Student: The target is a four helix bundle protein: MSNVYTRNRKKTPFDVLANAEKLQDLVTLYVMNERYVPKKWRFMIGQDLIKKIDELNDNIIAANSIYAMSEQDLASRKAYAQKAIANGYQLQRKLSRLIRCVPSATAASLEEITSLLSQEIDDLKGWKKNDKIRAR

The starting minibinder is: SKEEKDEIVEELKFGYKLIQQAIAAGNKRLLRALLKPFVEAIGEYLGVSKEDVEKAFKEMDSANFDELKEKFKEYGKIYKKIVKENENN

Predicted structure:
Amino acid sequence: MSNVYTRNRKKTPFDVLANAEKLQDLVTLYVMNERYVPKKWRFMIGQDLIKKIDELNDNIIAANSIYAMSEQDLASRKAYAQKAIANGYQLQRKLSRLIRCVPSATAASLEEITSLLSQEIDDLKGWKKNDKIRAR
Amino acid sequence: SKEEKDEIVEELKFGYKLIQQAIAAGNKRLLRALLKPFVEAIGEYLGVSKEDVEKAFKEMDSANFDELKEKFKEYGKIYKKIVKENENN
Repeated sequence: MSNVYTRNRKKTPFDVLANAEKLQDLVTLYVMNERYVPKKWRFMIGQDLIKKIDELNDNIIAANSIYAMSEQDLASRKAYAQKAIANGYQLQRKLSRLIRCVPSATAASLEEITSLLSQEIDDLKGWKKNDKIRAR
Repeated sequence: SKEEKDEIVEELKFGYKLIQQAIAAGNKRLLRALLKPFVEAIGEYLGVSKEDVEKAFKEMDSANFDELKEKFKEYGKIYKKIVKENENN
């Protein structure tokens, strides 16, 4: 019983940070692998994916750098988290375009990336929702 | 509450393991990032002032890898005391 409920447990900021780093590496390595994304596709589609994952990571780092002791700080942290969520959805759209346009880029080869990205979006939503002023 | 403190301790245990992994990987960027919520959670448990936590964040932002490892050793000692106290209560 408890294992089913803990499977959906509240995610910590540690998970969000670690998964963001992993996702950035996975997307970068995928785009740079010519077997999946030939060189001619990198300038049009590949680098746009890199830009988006970089923006996602940048917004997560910005949120993580704010210690929320006031309502203003908390609002700023939540705003960066919301931007990161938007970056996640934008990246999902761009990965879908990659699969449609680049014959060697398949859903199967991107499964780890798309699964982790979906989980990261959910984790970011939880982080934003549960974020609070941490004063004792 | 005891429930809130138990949740903070579980959060800290998870963070502690991830920080150790970041150190073993030589990943300065991730180490710096993970130390912030670790110190936040310690501060929440102990009731540390806003100013002290903000100071810690600023020190982490300017710290090199060796300095970040030293900060983890310092916070790790506090973490271990917290875990021991929580288990005894």

Where do they meet?

Tutor: Binder helices 1 and 2 cover the target's Phe14 and Leu17, near its acidic Asp15 and Glu21. Binder helices 2 and 3 meet the target's Asn64, Ser65 and a loop carrying Tyr67 and Met69, with Arg134 alongside. All structures and binding outcomes here are computed predictions, not observations.

Student: What is the expected outcome of changing binder glutamate 11 to glutamine?

Tutor: Probably much better binding, so this candidate becomes the reference, the best design so far, on which further changes build. This helix 1 residue shifts from target Phe14 to Thr12. Binder Asn27 gains a hydrogen bond to target Glu21, though binder Glu44 loses its salt bridges. Removing a negative charge near target Asp15 may help.

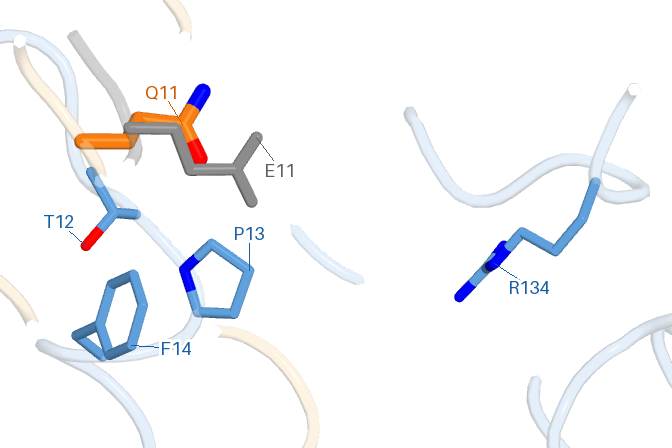
Glutamate 11 to glutamine, with the old side chain gray, the new one orange, and target residues, including Thr12 and Phe14, blue. In every panel, a dashed line is a polar contact in that particular model; the text follows the consensus of the predictions, so the two can differ.

Student: How would arginine 29 to glutamate affect the interaction?

Tutor: It is predicted to weaken it greatly. Arg29, on binder helix 2, hydrogen bonds to target Gln24, while the candidate has no reliable bound arrangement. Target Glu21 is close and plausibly repels the new acid.

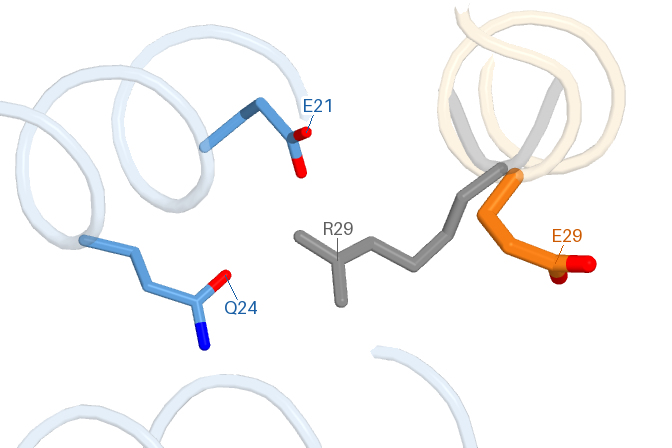
Arginine 29 to glutamate, overlaid on the reference pose beside target Glu21 and Gln24.

Student: Does alanine 33 to tyrosine compromise binding relative to the reference?

Tutor: Yes, severely, in the prediction. Ala33 on helix 2 rests against target Leu17, and its backbone hydrogen bonds to target Asn64. With tyrosine, the binder cannot be placed confidently, probably because so close an approach leaves no room for a ring.

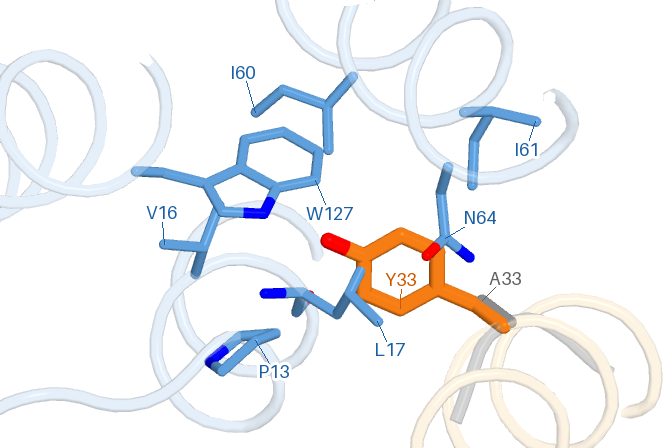
Alanine 33 to tyrosine, overlaid on the reference pose near target Leu17, Ile61 and Asn64.

Student: What should we expect from glycine 47 to isoleucine?

Tutor: Probably unchanged binding, so glycine stays. This binder loop residue only grazes target Arg136, and isoleucine finds no lasting contact for its added bulk.

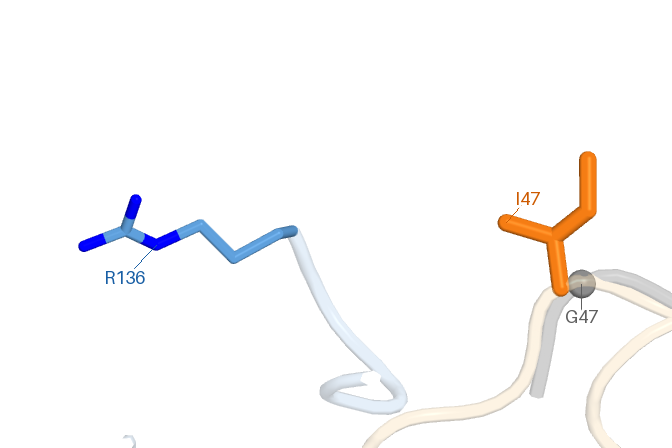
Glycine 47 to isoleucine, with target Arg136.

Student: How would serine 49 to asparagine, together with lysine 50 to proline, alter the interaction?

Tutor: They are predicted to strengthen it, and both enter the reference. Loop residue 49 loses a faint contact with target Arg136. On helix 3, Pro50 lies against target Tyr67, Met69 and Arg136, as lysine did. Proline may steady the start of the helix and relieve repulsion from that arginine, but neither change can be credited alone.

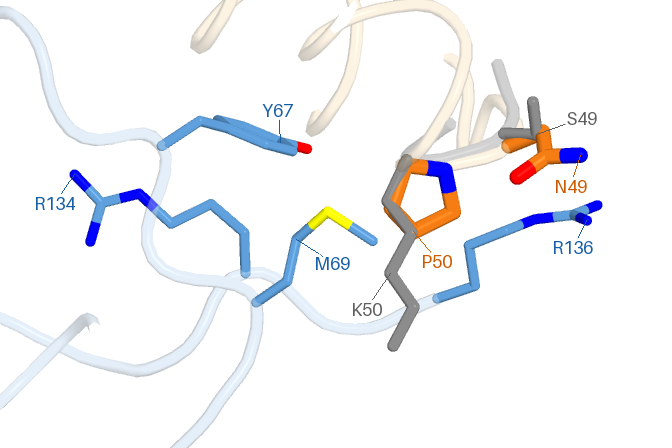
Serine 49 to asparagine and lysine 50 to proline, with target Tyr67, Met69 and Arg136.

Student: Does asparagine 49 to tryptophan cost any binding?

Tutor: No, it is predicted to match the reference, which keeps Asn49. Tryptophan brushes target Arg136, where asparagine had no stable contact. Binder Glu40 gains a salt bridge to target Arg77 while binder Pro50 loses its packing, so the effects may cancel.

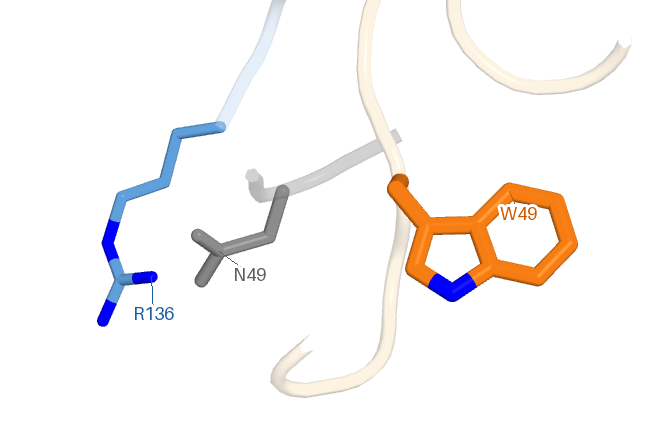
Asparagine 49 to tryptophan, with target Arg136.

Student: What is the expected outcome of glycine 15 to methionine?

Tutor: Probably much weaker binding. Gly15 on helix 1 lies just within reach of target Phe14, and methionine leaves the docking uncertain. The absence of a side chain may be what makes room for that target ring.

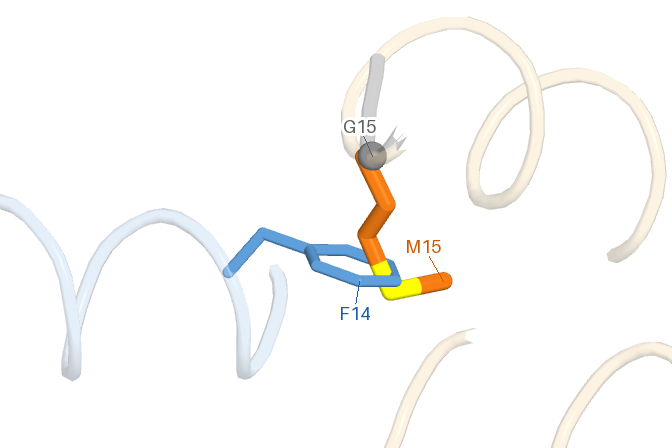
Glycine 15 to methionine, overlaid on the reference pose beside target Phe14.

Student: How would glutamate 7 to aspartate plus glutamine 11 to histidine affect binding?

Tutor: They would weaken it, by the prediction. On helix 1, neither acid at position 7 holds a target contact, and histidine sits against target Thr12 as glutamine does. The contacts don't explain the loss or show which change causes it.

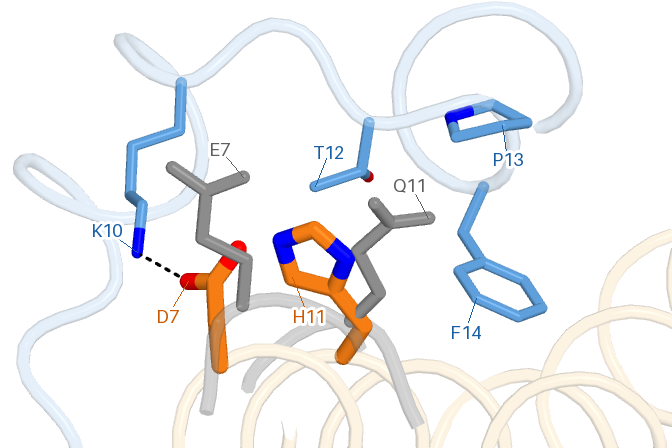
Glutamate 7 to aspartate and glutamine 11 to histidine, with target Lys10, Thr12 and Phe14.

Student: Does valine 53 to isoleucine compromise binding?

Tutor: No, computed binding is about equal, and valine stays. Either side chain on helix 3 meets target Tyr67, so the extra carbon seems to add little.

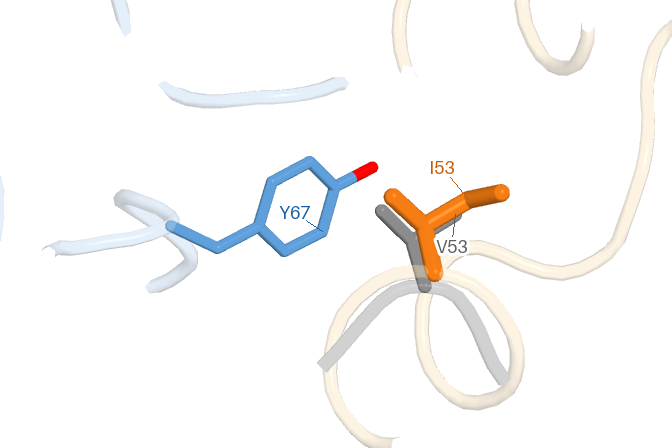
Valine 53 to isoleucine, with target Tyr67.

Student: What is predicted for glycine 15 to phenylalanine?

Tutor: Greatly diminished binding. Glycine's light touch on target Phe14 gives way to a complex with no dependable geometry. A rigid ring fares like flexible methionine, which suggests that bulk itself is the problem.

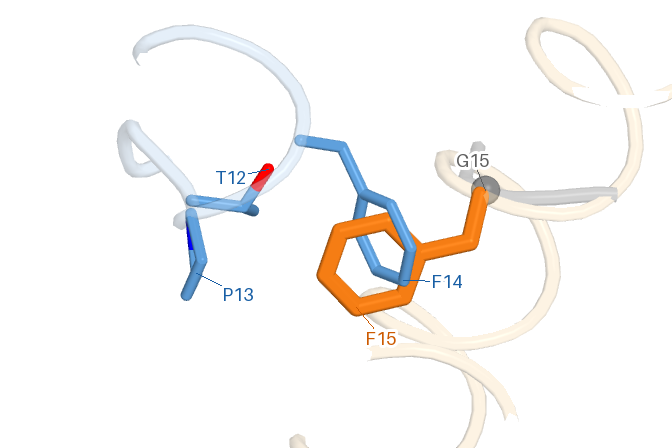
Glycine 15 to phenylalanine, overlaid on the reference pose near target Thr12, Pro13 and Phe14.

Student: How would leucine 34 to phenylalanine change the interaction?

Tutor: It likely wouldn't, as modelled, so leucine stays. The ring on helix 2 keeps leucine's contacts with target Phe14 and Leu17 and adds Ala18. However, binder Asn27 and Arg29 lose their hydrogen bonds and binder Ala33 leaves target Leu17, perhaps offsetting the gain.

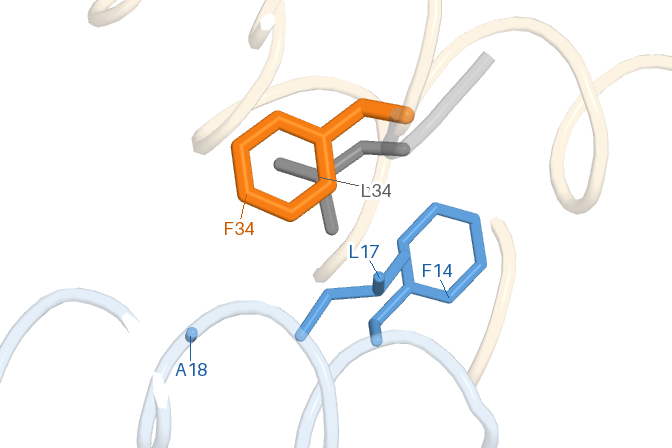
Leucine 34 to phenylalanine, with target Phe14, Leu17 and Ala18.

Student: Does phenylalanine 57 to leucine compromise binding?

Tutor: Yes, predicted binding falls. Phe57 on helix 3 spans target Ser65 and Tyr67, whereas leucine reaches only Tyr67. Binder Lys36 also loses its hydrogen bond to target Ser65. The broad ring seems to support this whole patch.

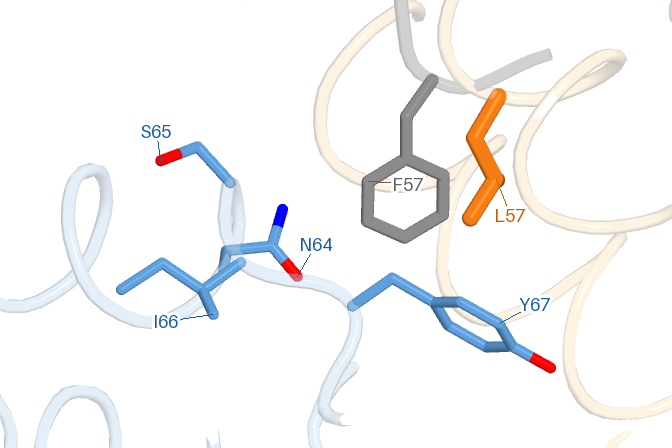
Phenylalanine 57 to leucine, with target Asn64, Ser65, Ile66 and Tyr67.

Student: What is the expected outcome of glutamate 40 to lysine?

Tutor: Probably a large loss of binding. Glu40 on helix 2 leans on target Tyr67 and forms a salt bridge with target Arg134. Lysine yields no trustworthy placement, plausibly because it brings a positive charge to an already positive patch.

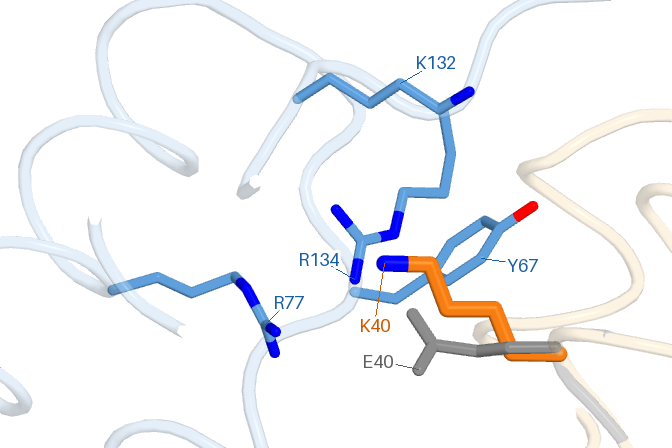
Glutamate 40 to lysine, overlaid on the reference pose near target Tyr67, Arg77, Lys132 and Arg134.

Student: How would glycine 15 to isoleucine with alanine 33 to lysine affect the interaction?

Tutor: They are predicted to weaken it sharply. The small originals sit by target Phe14 and Leu17, respectively, and the candidate has no well-defined bound position. Crowding at either would fit the earlier results, but the two effects can't be separated.

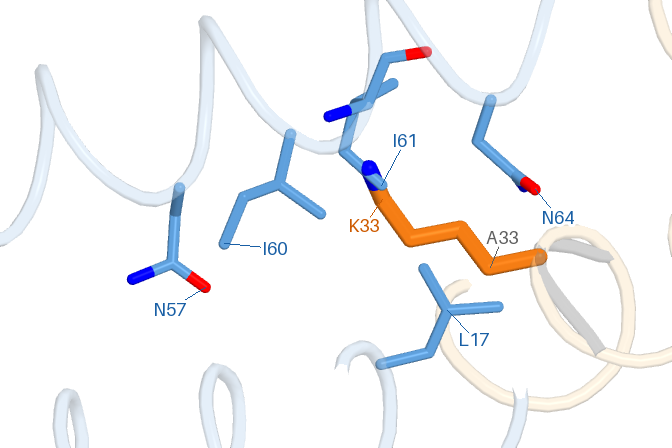
Alanine 33 to lysine, overlaid on the reference pose near target Leu17, Ile61 and Asn64.

Student: Does leucine 30 to tyrosine compromise binding?

Tutor: No, it is a predicted improvement and joins the reference. Leu30 on helix 2 rests only against target Glu21, while tyrosine covers Leu17 and Ala18 too. Binder Gln11 also picks up target Phe14. The larger ring probably buries more of the target helix's nonpolar surface.

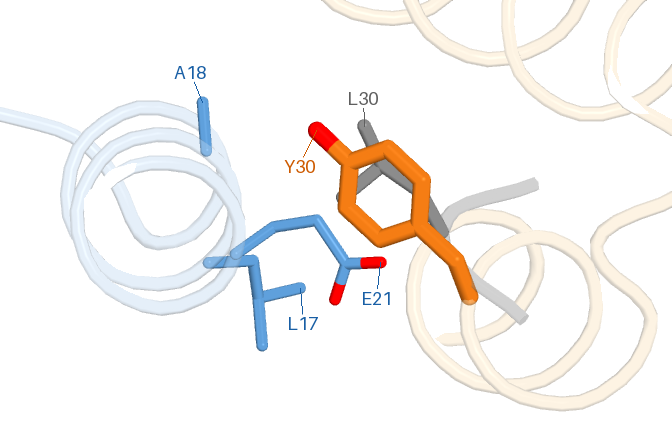
Leucine 30 to tyrosine, with target Leu17, Ala18 and Glu21.

Student: What should we expect from tyrosine 30 to asparagine?

Tutor: Probably diminished binding, so tyrosine stays. Asparagine hydrogen bonds to target Glu21 but gives up the ring's packing, and binder Ala33 loses touch with target Leu17. The polar bond apparently cannot replace that coverage.

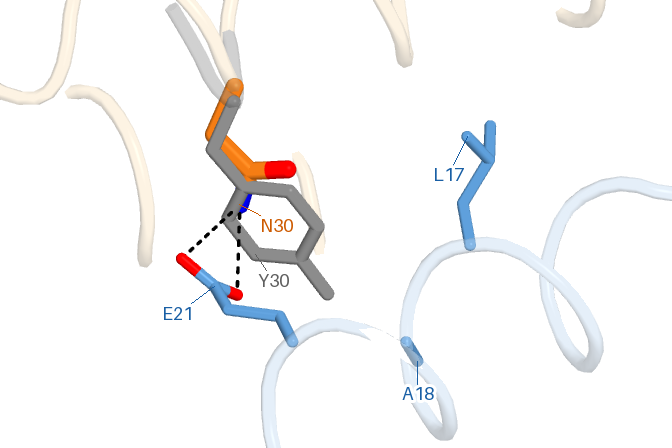
Tyrosine 30 to asparagine, with target Leu17, Ala18 and Glu21.

Student: Which candidate is best overall?

Tutor: The one carrying Gln11, Tyr30, Asn49 and Pro50. It has a confidently modelled interface and is predicted to bind far better than the start: SKEEKDEIVEQLKFGYKLIQQAIAAGNKRYLRALLKPFVEAIGEYLGVNPEDVEKAFKEMDSANFDELKEKFKEYGKIYKKIVKENENN

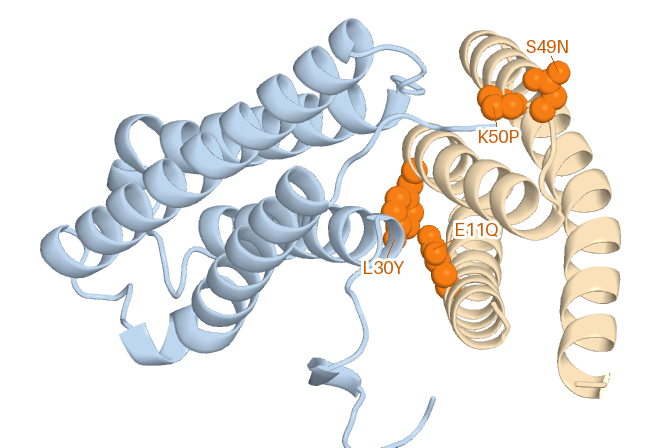
The final complex, with the target pale blue, the binder pale orange, and side chains that differ from the start as orange spheres.

Student: So what does this target want from a binder?

Tutor: The predictions favor covering two patches. Around target Phe14 and Leu17, the binder supplies nonpolar Phe14, Leu18, Leu34, Pro37 and Phe38, and does best with neutral glutamine at 11, a broad ring at 30 and tiny residues at 15 and 33. Around target Ser65 and Tyr67, they favor an aromatic at binder position 57, an acid at 40 facing target Arg134, valine or isoleucine at 53, and Asn49 paired with Pro50.

They argue against bulk at binder positions 15 and 33, reversed charges at 29 and 40, and smaller side chains at 30 and 57. Extra size at 34, 47, 49 or 53 brings no predicted benefit.